Fitting a nanobody to an SMI1/KNR4 family protein

This site on an SMI1/KNR4 family protein from Pseudomonadota poses a mixed chemical problem. A helix offers nonpolar leucine and alanine side chains, while a nearby loop presents aspartates, an arginine and exposed backbone. A binder has to cover the greasy surface without leaving buried polar groups short of partners.

The target sequence: MAKFELYAAEQLPQGFEFPAEIKDFAATGKHPDLGPWWFIDANSRAGKLAYSARQHDGRNLIPFAKVDDGRGDVACFDGDDLSGDPKVLMLVLDDSGRSYSFTNFSQWKAAALKDAAN

The starting nanobody: EVQLLESGGGEVQPGGSLRLSCAASGFIVFFFEMSWYRQAPGKQREWVSTITSSDRITYAESVKGRFTISRDNAKNTLYLQMSSLRAEDTAVYYCAKLAPYFSSYGKSPSDYDYWGQGTLVTVKP

Folding the sequences together gives this model.
Amino acid sequence: MAKFELYAAEQLPQGFEFPAEIKDFAATGKHPDLGPWWFIDANSRAGKLAYSARQHDGRNLIPFAKVDDGRGDVACFDGDDLSGDPKVLMLVLDDSGRSYSFTNFSQWKAAALKDAAN
Amino acid sequence: EVQLLESGGGEVQPGGSLRLSCAASGFIVFFFEMSWYRQAPGKQREWVSTITSSDRITYAESVKGRFTISRDNAKNTLYLQMSSLRAEDTAVYYCAKLAPYFSSYGKSPSDYDYWGQGTLVTVKP
């Protein structure tokens, strides 16, 4: 898998830290096969559009992954969670009204691996 | 509230060009997997092209090198640029949005939950 860029410090809430594991995935390009989920490169078209789209949500969202299985959902860290192991909040970009979240990156990753197995 | 509206069809000479548009509302086109299909009279809907949210693009063999799928984020619109048109390209062209929880890159119409009403392309004999 290719390396990817996370959002730069000037794009992040003060005191926010990405979990160590996603920083390692970004720097090395080595991570489990997540099936339809893929990590967003902050400097790509997708990364710029996701950053822009989050501003219409009202939550302090930091996008990091997107699914390509027709859902179109964007996984985001909660930028108000400064613990270094932030909650994952889903940016749902369709008109479905769905809302869901995960306790942290590990829980999101576990769910993404289940999607990949199915 | 999801809606897809195709336009840009018409009559063309063989070898001619058309650009089809699919204006979308109720979702952001760029973040979803979108396809073009076509249906000639008396035939099944035929997959033409797919673009994914990661900009992976695939084409049916019959249109490779002649058709180009693309998107315009500002207009929330999917496009199909058609060139070197042939009589066998005569069909109603549809855009479609991939249904949730399908990992298919889009060769069965049953994988799609929203369709436009279509736009007719006629290539003169």
């Amino acid at each position: 898998m290719a390396k990817f860029e996370l959002y730069a410090a000037e794009q992040l809430p003060q005191g926010f830290e990405f979990p160590a594991e996603i920083k390692d995935f970004a720097a090395t390009g080595k991570h489990p096969d997540l099936g339809p989920w893929w990590f967003i490169d902050a400097n790509s078209r997708a990364g710029k559009l996701a950053y822009s789209a989050r501003q219409h949500d009202g939550r302090n969202l930091i996008p990091f992954a997107k699914v390509d299985d027709g859902r179109g959902d964007v996984a985001c860290f909660d930028g108000d969670d400064l613990s270094g192991d932030p909650k994952v909040l889903m940016l749902v970009l369709d008109d479905s009204g769905r809302s869901y979240s995960f306790t942290n990156f590990s829980q999101w990753k576990a769910a993404a691996l289940k999607d990949a197995a199915n | 509230e999801v809606q897809l509206l195709e336009s840009g069809g018409g009559e063309v000479q063989p070898g001619g060009s058309l650009r089809l548009s699919c204006a979308a509302s109720g979702f952001i086109v760029f973040f979803f997997e979108m396809s073009w299909y076509r249906q000639a009279p008396g035939k099944q809907r035929e997959w033409v092209s797919t673009i994914t949210s990661s900009d992976r693009i695939t084409y049916a063999e019959s249109v490779k090198g002649r058709f180009t799928i693309s998107r315009d984020n500002a207009k929330n619109t999917l496009y199909l640029q058609m060139s070197s048109l042939r009589a066998e390209d005569t069909a109603v062209y549809y855009c479609a949005k991939l249904a949730p929880y399908f990992s298919s890159y889009g060769k069965s119409p049953s994988d799609y939950d929203y369709w436009g009403q279509g736009t007719l392309v006629t290539v003169k004999p």

All structures and binding outcomes here come from computation, not experiment. Residues are numbered sequentially along each chain, not by an antibody scheme. Each trial is compared with the parent, the best design so far.

1. What does changing tyrosine 101 to isoleucine do in the binder's CDR3 loop? It is predicted to weaken binding greatly. The tyrosine lies against target Arg71 and forms a backbone hydrogen bond with Asp69, whereas the variant cannot be placed reliably. Isoleucine's branching near the backbone may disfavor that bond.

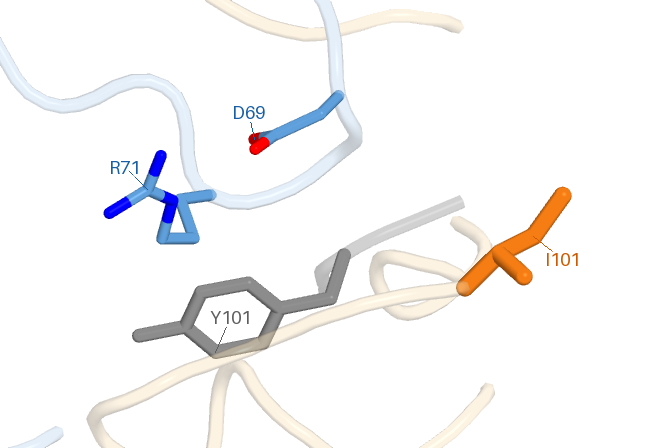
Tyrosine 101 to isoleucine, with the old side chain gray, the new one orange, and target Asp69 and Arg71 blue. Only one of the repeated predictions is pictured each time, with dashes for its possible hydrogen bonds; the description keeps to bonds found in a majority of the models.

2. How does glutamate 33 to aspartate fare in CDR1? It underperforms badly in silico. The glutamate touches target Asp68 despite their shared negative charge, and with aspartate no dependable binding arrangement emerges. The shorter acid may have less freedom to turn its charge away.

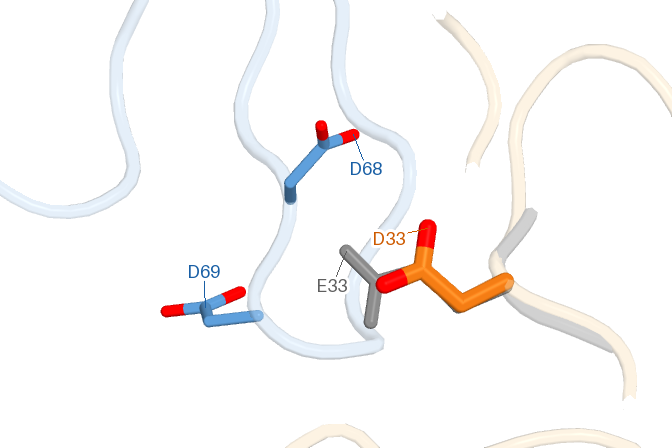
Glutamate 33 to aspartate, laid onto the parent's pose near target Asp68 and Asp69.

3. What follows from mutating serine 53 to arginine in CDR2? The modelled interface deteriorates sharply. Serine hydrogen-bonds to target Lys66 and Asp68, but the variant's position on the target is uncertain. Arginine is probably too bulky for this spot.

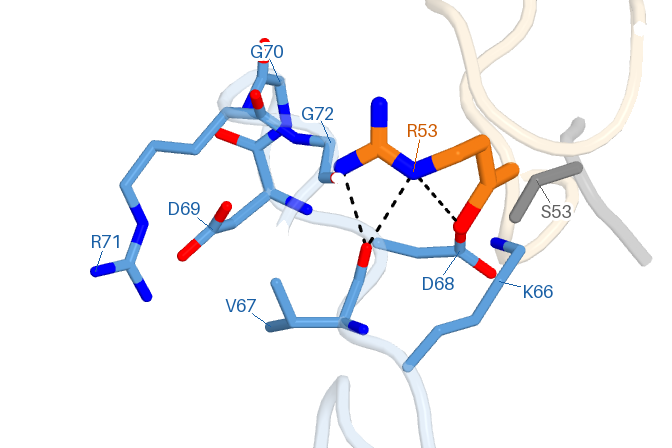
Serine 53 to arginine beside the target stretch from Lys66 to Gly72.

4. Does phenylalanine 32 to leucine, in CDR1, make a difference? It is expected to hurt considerably. The ring rests against target Gly70, Arg71, Gly72 and Asp94, while the leucine variant finds no convincing fit. A flat ring may cover this glycine-rich loop better than a branched chain.

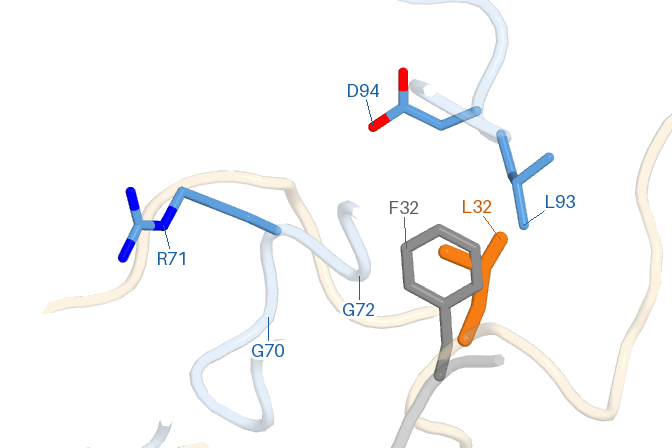
Phenylalanine 32 to leucine near target Gly70, Arg71, Gly72 and Asp94.

5. What about its neighbor, phenylalanine 31 to glutamate? This is expected to reduce affinity greatly. Phenylalanine contacts target Leu49, Ala50, Ala53, Lys66 and Leu93, and its backbone hydrogen-bonds to Lys66. The variant has no trustworthy placement, plausibly because burying a charge in this largely nonpolar pocket is costly.

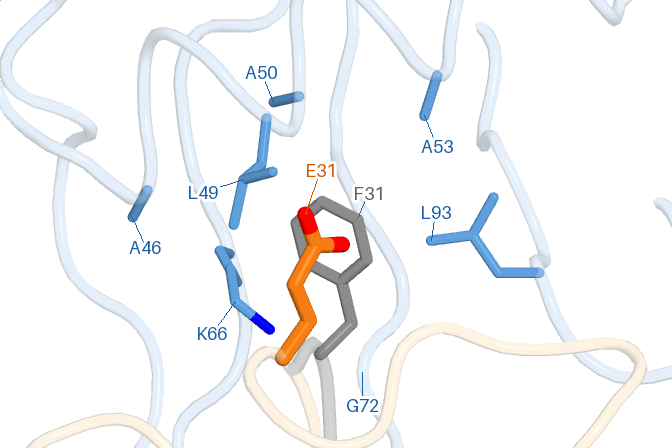
Phenylalanine 31 to glutamate among target Leu49, Ala50, Ala53, Lys66 and Leu93.

6. How does phenylalanine 102 to arginine play out in CDR3? It is predicted to strengthen binding greatly, and the variant becomes the parent. Both residues make the same backbone hydrogen bond with target Asp69, and binder Ser53 loses its bond to Lys66, so the contacts do not explain the gain. A positive charge may suit the loop's aspartates.

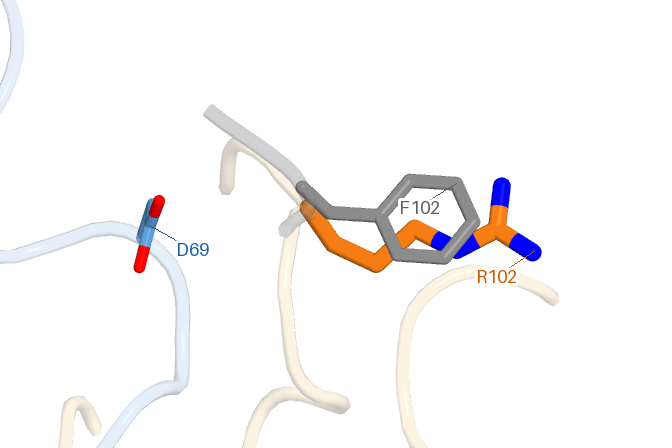
Phenylalanine 102 to arginine beside target Asp69.

7. What happens on changing leucine 98 to isoleucine, also in CDR3? The variant underperforms in silico. Either isomer touches target Gly70, but binder Ser54 loses contact with target Trp38. Moving the branch point may shift how the binder sits.

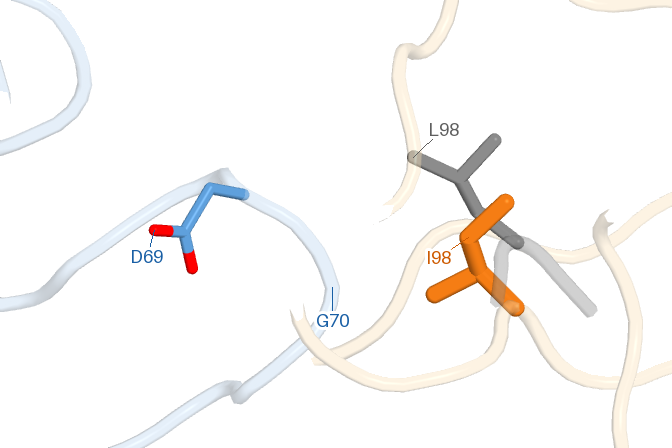
Leucine 98 to isoleucine near target Asp69 and Gly70.

8. What do glutamate 33 to proline in CDR1 and serine 104 to proline in CDR3 do together? The modelled interface improves, and both are carried forward. Pro33 sits against target Asp68, which the parent's glutamate only grazes, and Pro104 brushes it where serine has no steady contact. Binder Phe32 gains contact with Gly70 and Ser53 adds a backbone bond to Asp68, while framework Asn73 leaves target Leu49. Charge relief or stiffer loops could contribute, but neither mutation is tested alone.

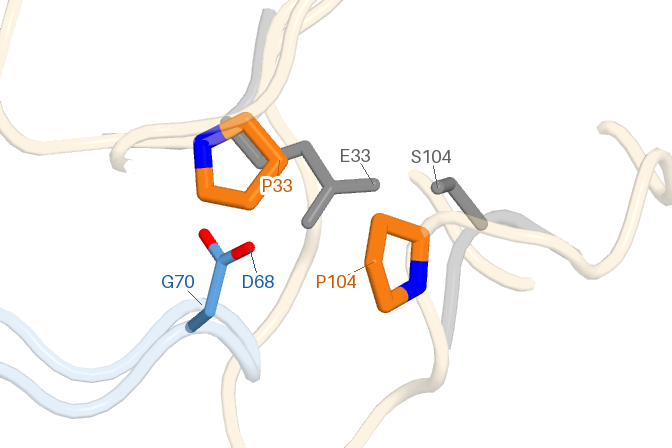
Glutamate 33 to proline and serine 104 to proline near target Asp68 and Gly70.

9. How does serine 54 to lysine in CDR2 combine with tyrosine 101 to lysine? Predicted binding is about unchanged, so the parent stays. Lys54 keeps contact with target Trp38 but loses serine's hydrogen bond to Asp68. Lys101 retains the Asp69 backbone bond and adds a salt bridge to target Asp115, though it lies against positive Arg71. Binder Asn73 regains Leu49. The gains and losses may cancel.

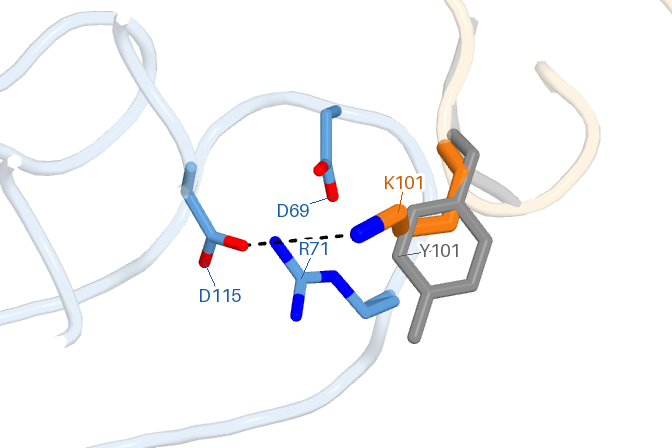
Tyrosine 101 to lysine with target Asp69, Arg71 and Asp115.

10. What comes of pairing phenylalanine 31 to tyrosine with serine 54 to glycine? The pair is expected to hurt. Tyr31 keeps the backbone bond to target Lys66 and contact with Leu93, but loses the helix residues Leu49, Ala50 and Ala53. Gly54 only skims Trp38 and Asp68, without the hydrogen bond, and binder Phe32 loses Gly70. Either the added hydroxyl or the removed side chain could be responsible.

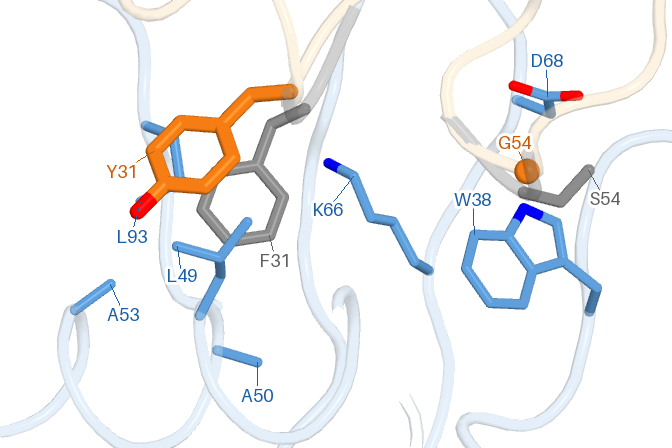
Phenylalanine 31 to tyrosine and serine 54 to glycine, with target residues including Trp38, Leu49, Asp68 and Leu93.

11. What is the effect of serine 54 to arginine plus aspartate 55 to glutamate in CDR2? Together they are expected to enhance affinity, and both join the parent. Arg54 keeps contact with target Trp38 while giving up the Asp68 hydrogen bond, Glu55 preserves the salt bridge to target Arg45, and binder Asn73 regains Leu49. Arginine may interact well with the aromatic ring, or glutamate's reach may help; the trial cannot separate them.

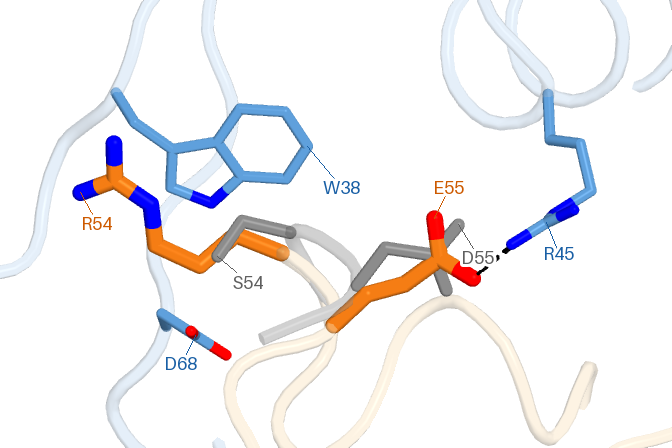
Serine 54 to arginine and aspartate 55 to glutamate near target Trp38, Arg45 and Asp68.

12. Where does arginine 102 to lysine leave the design? It performs about equally in silico, and arginine stays. The backbone bond to target Asp69 persists, consistent with positive charge mattering more here than side-chain shape.

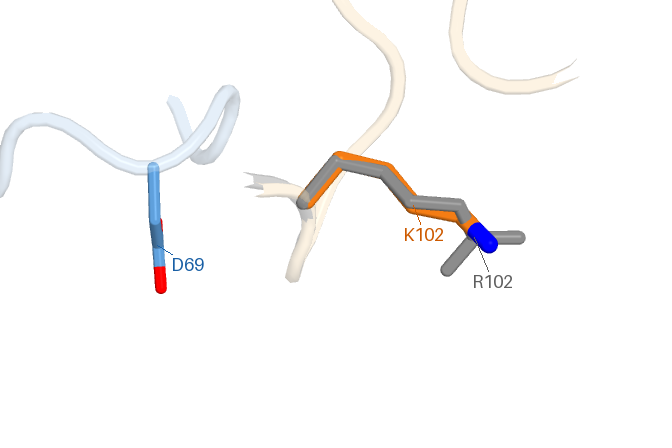
Arginine 102 to lysine beside target Asp69.

13. How does the binder respond to serine 53 to leucine? The mutation is predicted to weaken binding. Leucine touches target Trp38, Lys66 and Asp68, but forfeits serine's side-chain and backbone hydrogen bonds to Asp68. Nonpolar contact seems a poor exchange beside a carboxylate.

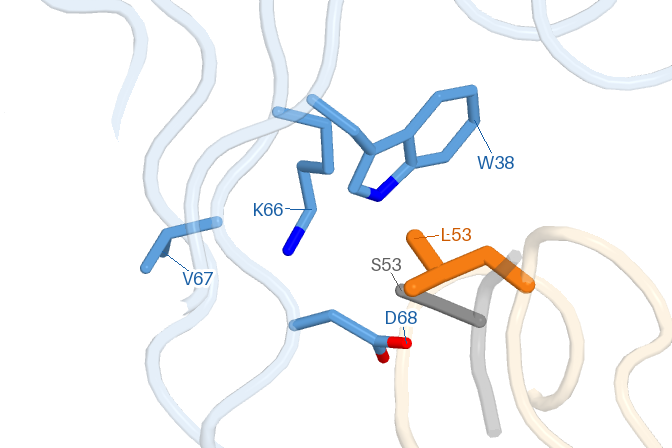
Serine 53 to leucine among target Trp38, Lys66, Val67 and Asp68.

14. And serine 53 to arginine together with arginine 102 to lysine? The modelled interface deteriorates severely. Arg53 touches target Trp38, keeps the backbone bond to Asp68 and forms a salt bridge with it. Yet binder Lys102 and Tyr101 lose their backbone bonds to Asp69, Phe31 loses its bond to Lys66, and Pro33 leaves Asp68. New contacts with target Val74, Leu93 and Asp95 do not compensate. Since Lys102 alone changes little, Arg53 probably pushes the binder out of register.

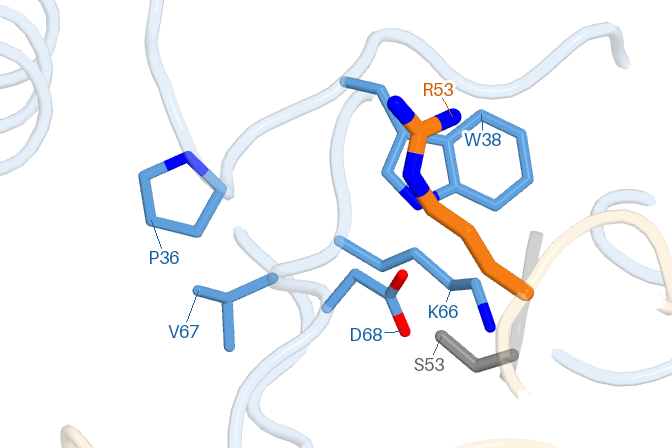
Serine 53 to arginine near target Pro36, Trp38, Lys66 and Asp68.

15. What results from phenylalanine 31 to asparagine with proline 104 to asparagine? The combination is expected to reduce affinity. Asn31 holds the backbone bond to target Lys66 and contact with Leu93 but loses Leu49 and Ala50, while Asn104 lacks proline's light touch on Asp68. Binder Pro100 and Tyr105 pick up Arg71 and Asp68 respectively, and Asn73 leaves Leu49. An underfilled pocket is a plausible cause, though neither mutation is isolated.

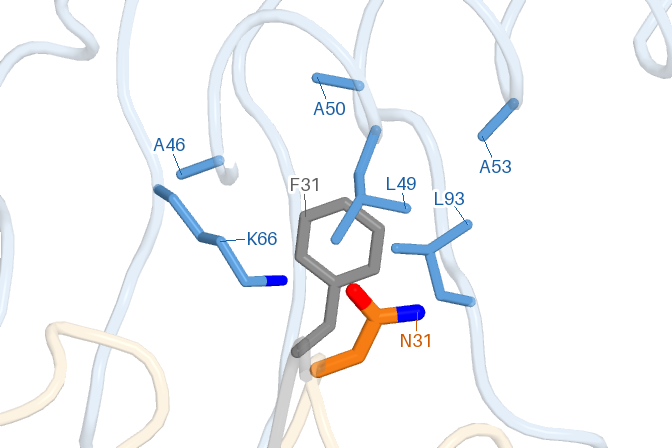
Phenylalanine 31 to asparagine among target Leu49, Ala50, Lys66 and Leu93.

The best design overall comes from trial 11, with Pro33, Arg54, Glu55, Arg102 and Pro104. It far outperforms the start in silico, and its interface is predicted with confidence.

Its sequence: EVQLLESGGGEVQPGGSLRLSCAASGFIVFFFPMSWYRQAPGKQREWVSTITSRERITYAESVKGRFTISRDNAKNTLYLQMSSLRAEDTAVYYCAKLAPYRSPYGKSPSDYDYWGQGTLVTVKP

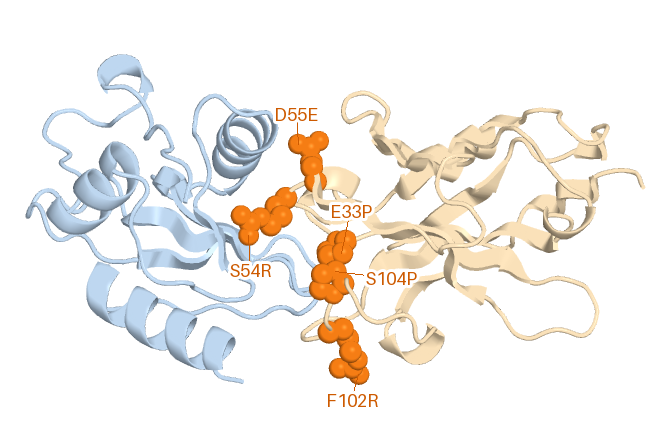
The final complex, with the target pale blue, the binder pale orange, and side chains that differ from the start as orange spheres.

For this target, the predictions favor a row of binder phenylalanines: Phe31 in the nonpolar pocket, Phe32 over the glycine-rich loop, and Phe30, never varied here, against the helix. They also favor a small hydrogen-bonding serine at 53 facing target Asp68, leucine at 98, and backbone bonds from 101 and 102 to target Asp69, with a positive side chain at 102. Prolines at 33 and 104 are supported as a pair, as are Arg54 against target Trp38 and Glu55 opposite target Arg45.

The predictions argue against polar replacements at binder position 31, leucine at 32, aspartate at 33, bulk at 53, and isoleucine at 98 or 101. They favor keeping the backbone hydrogen bonds intact over adding a salt bridge at their expense.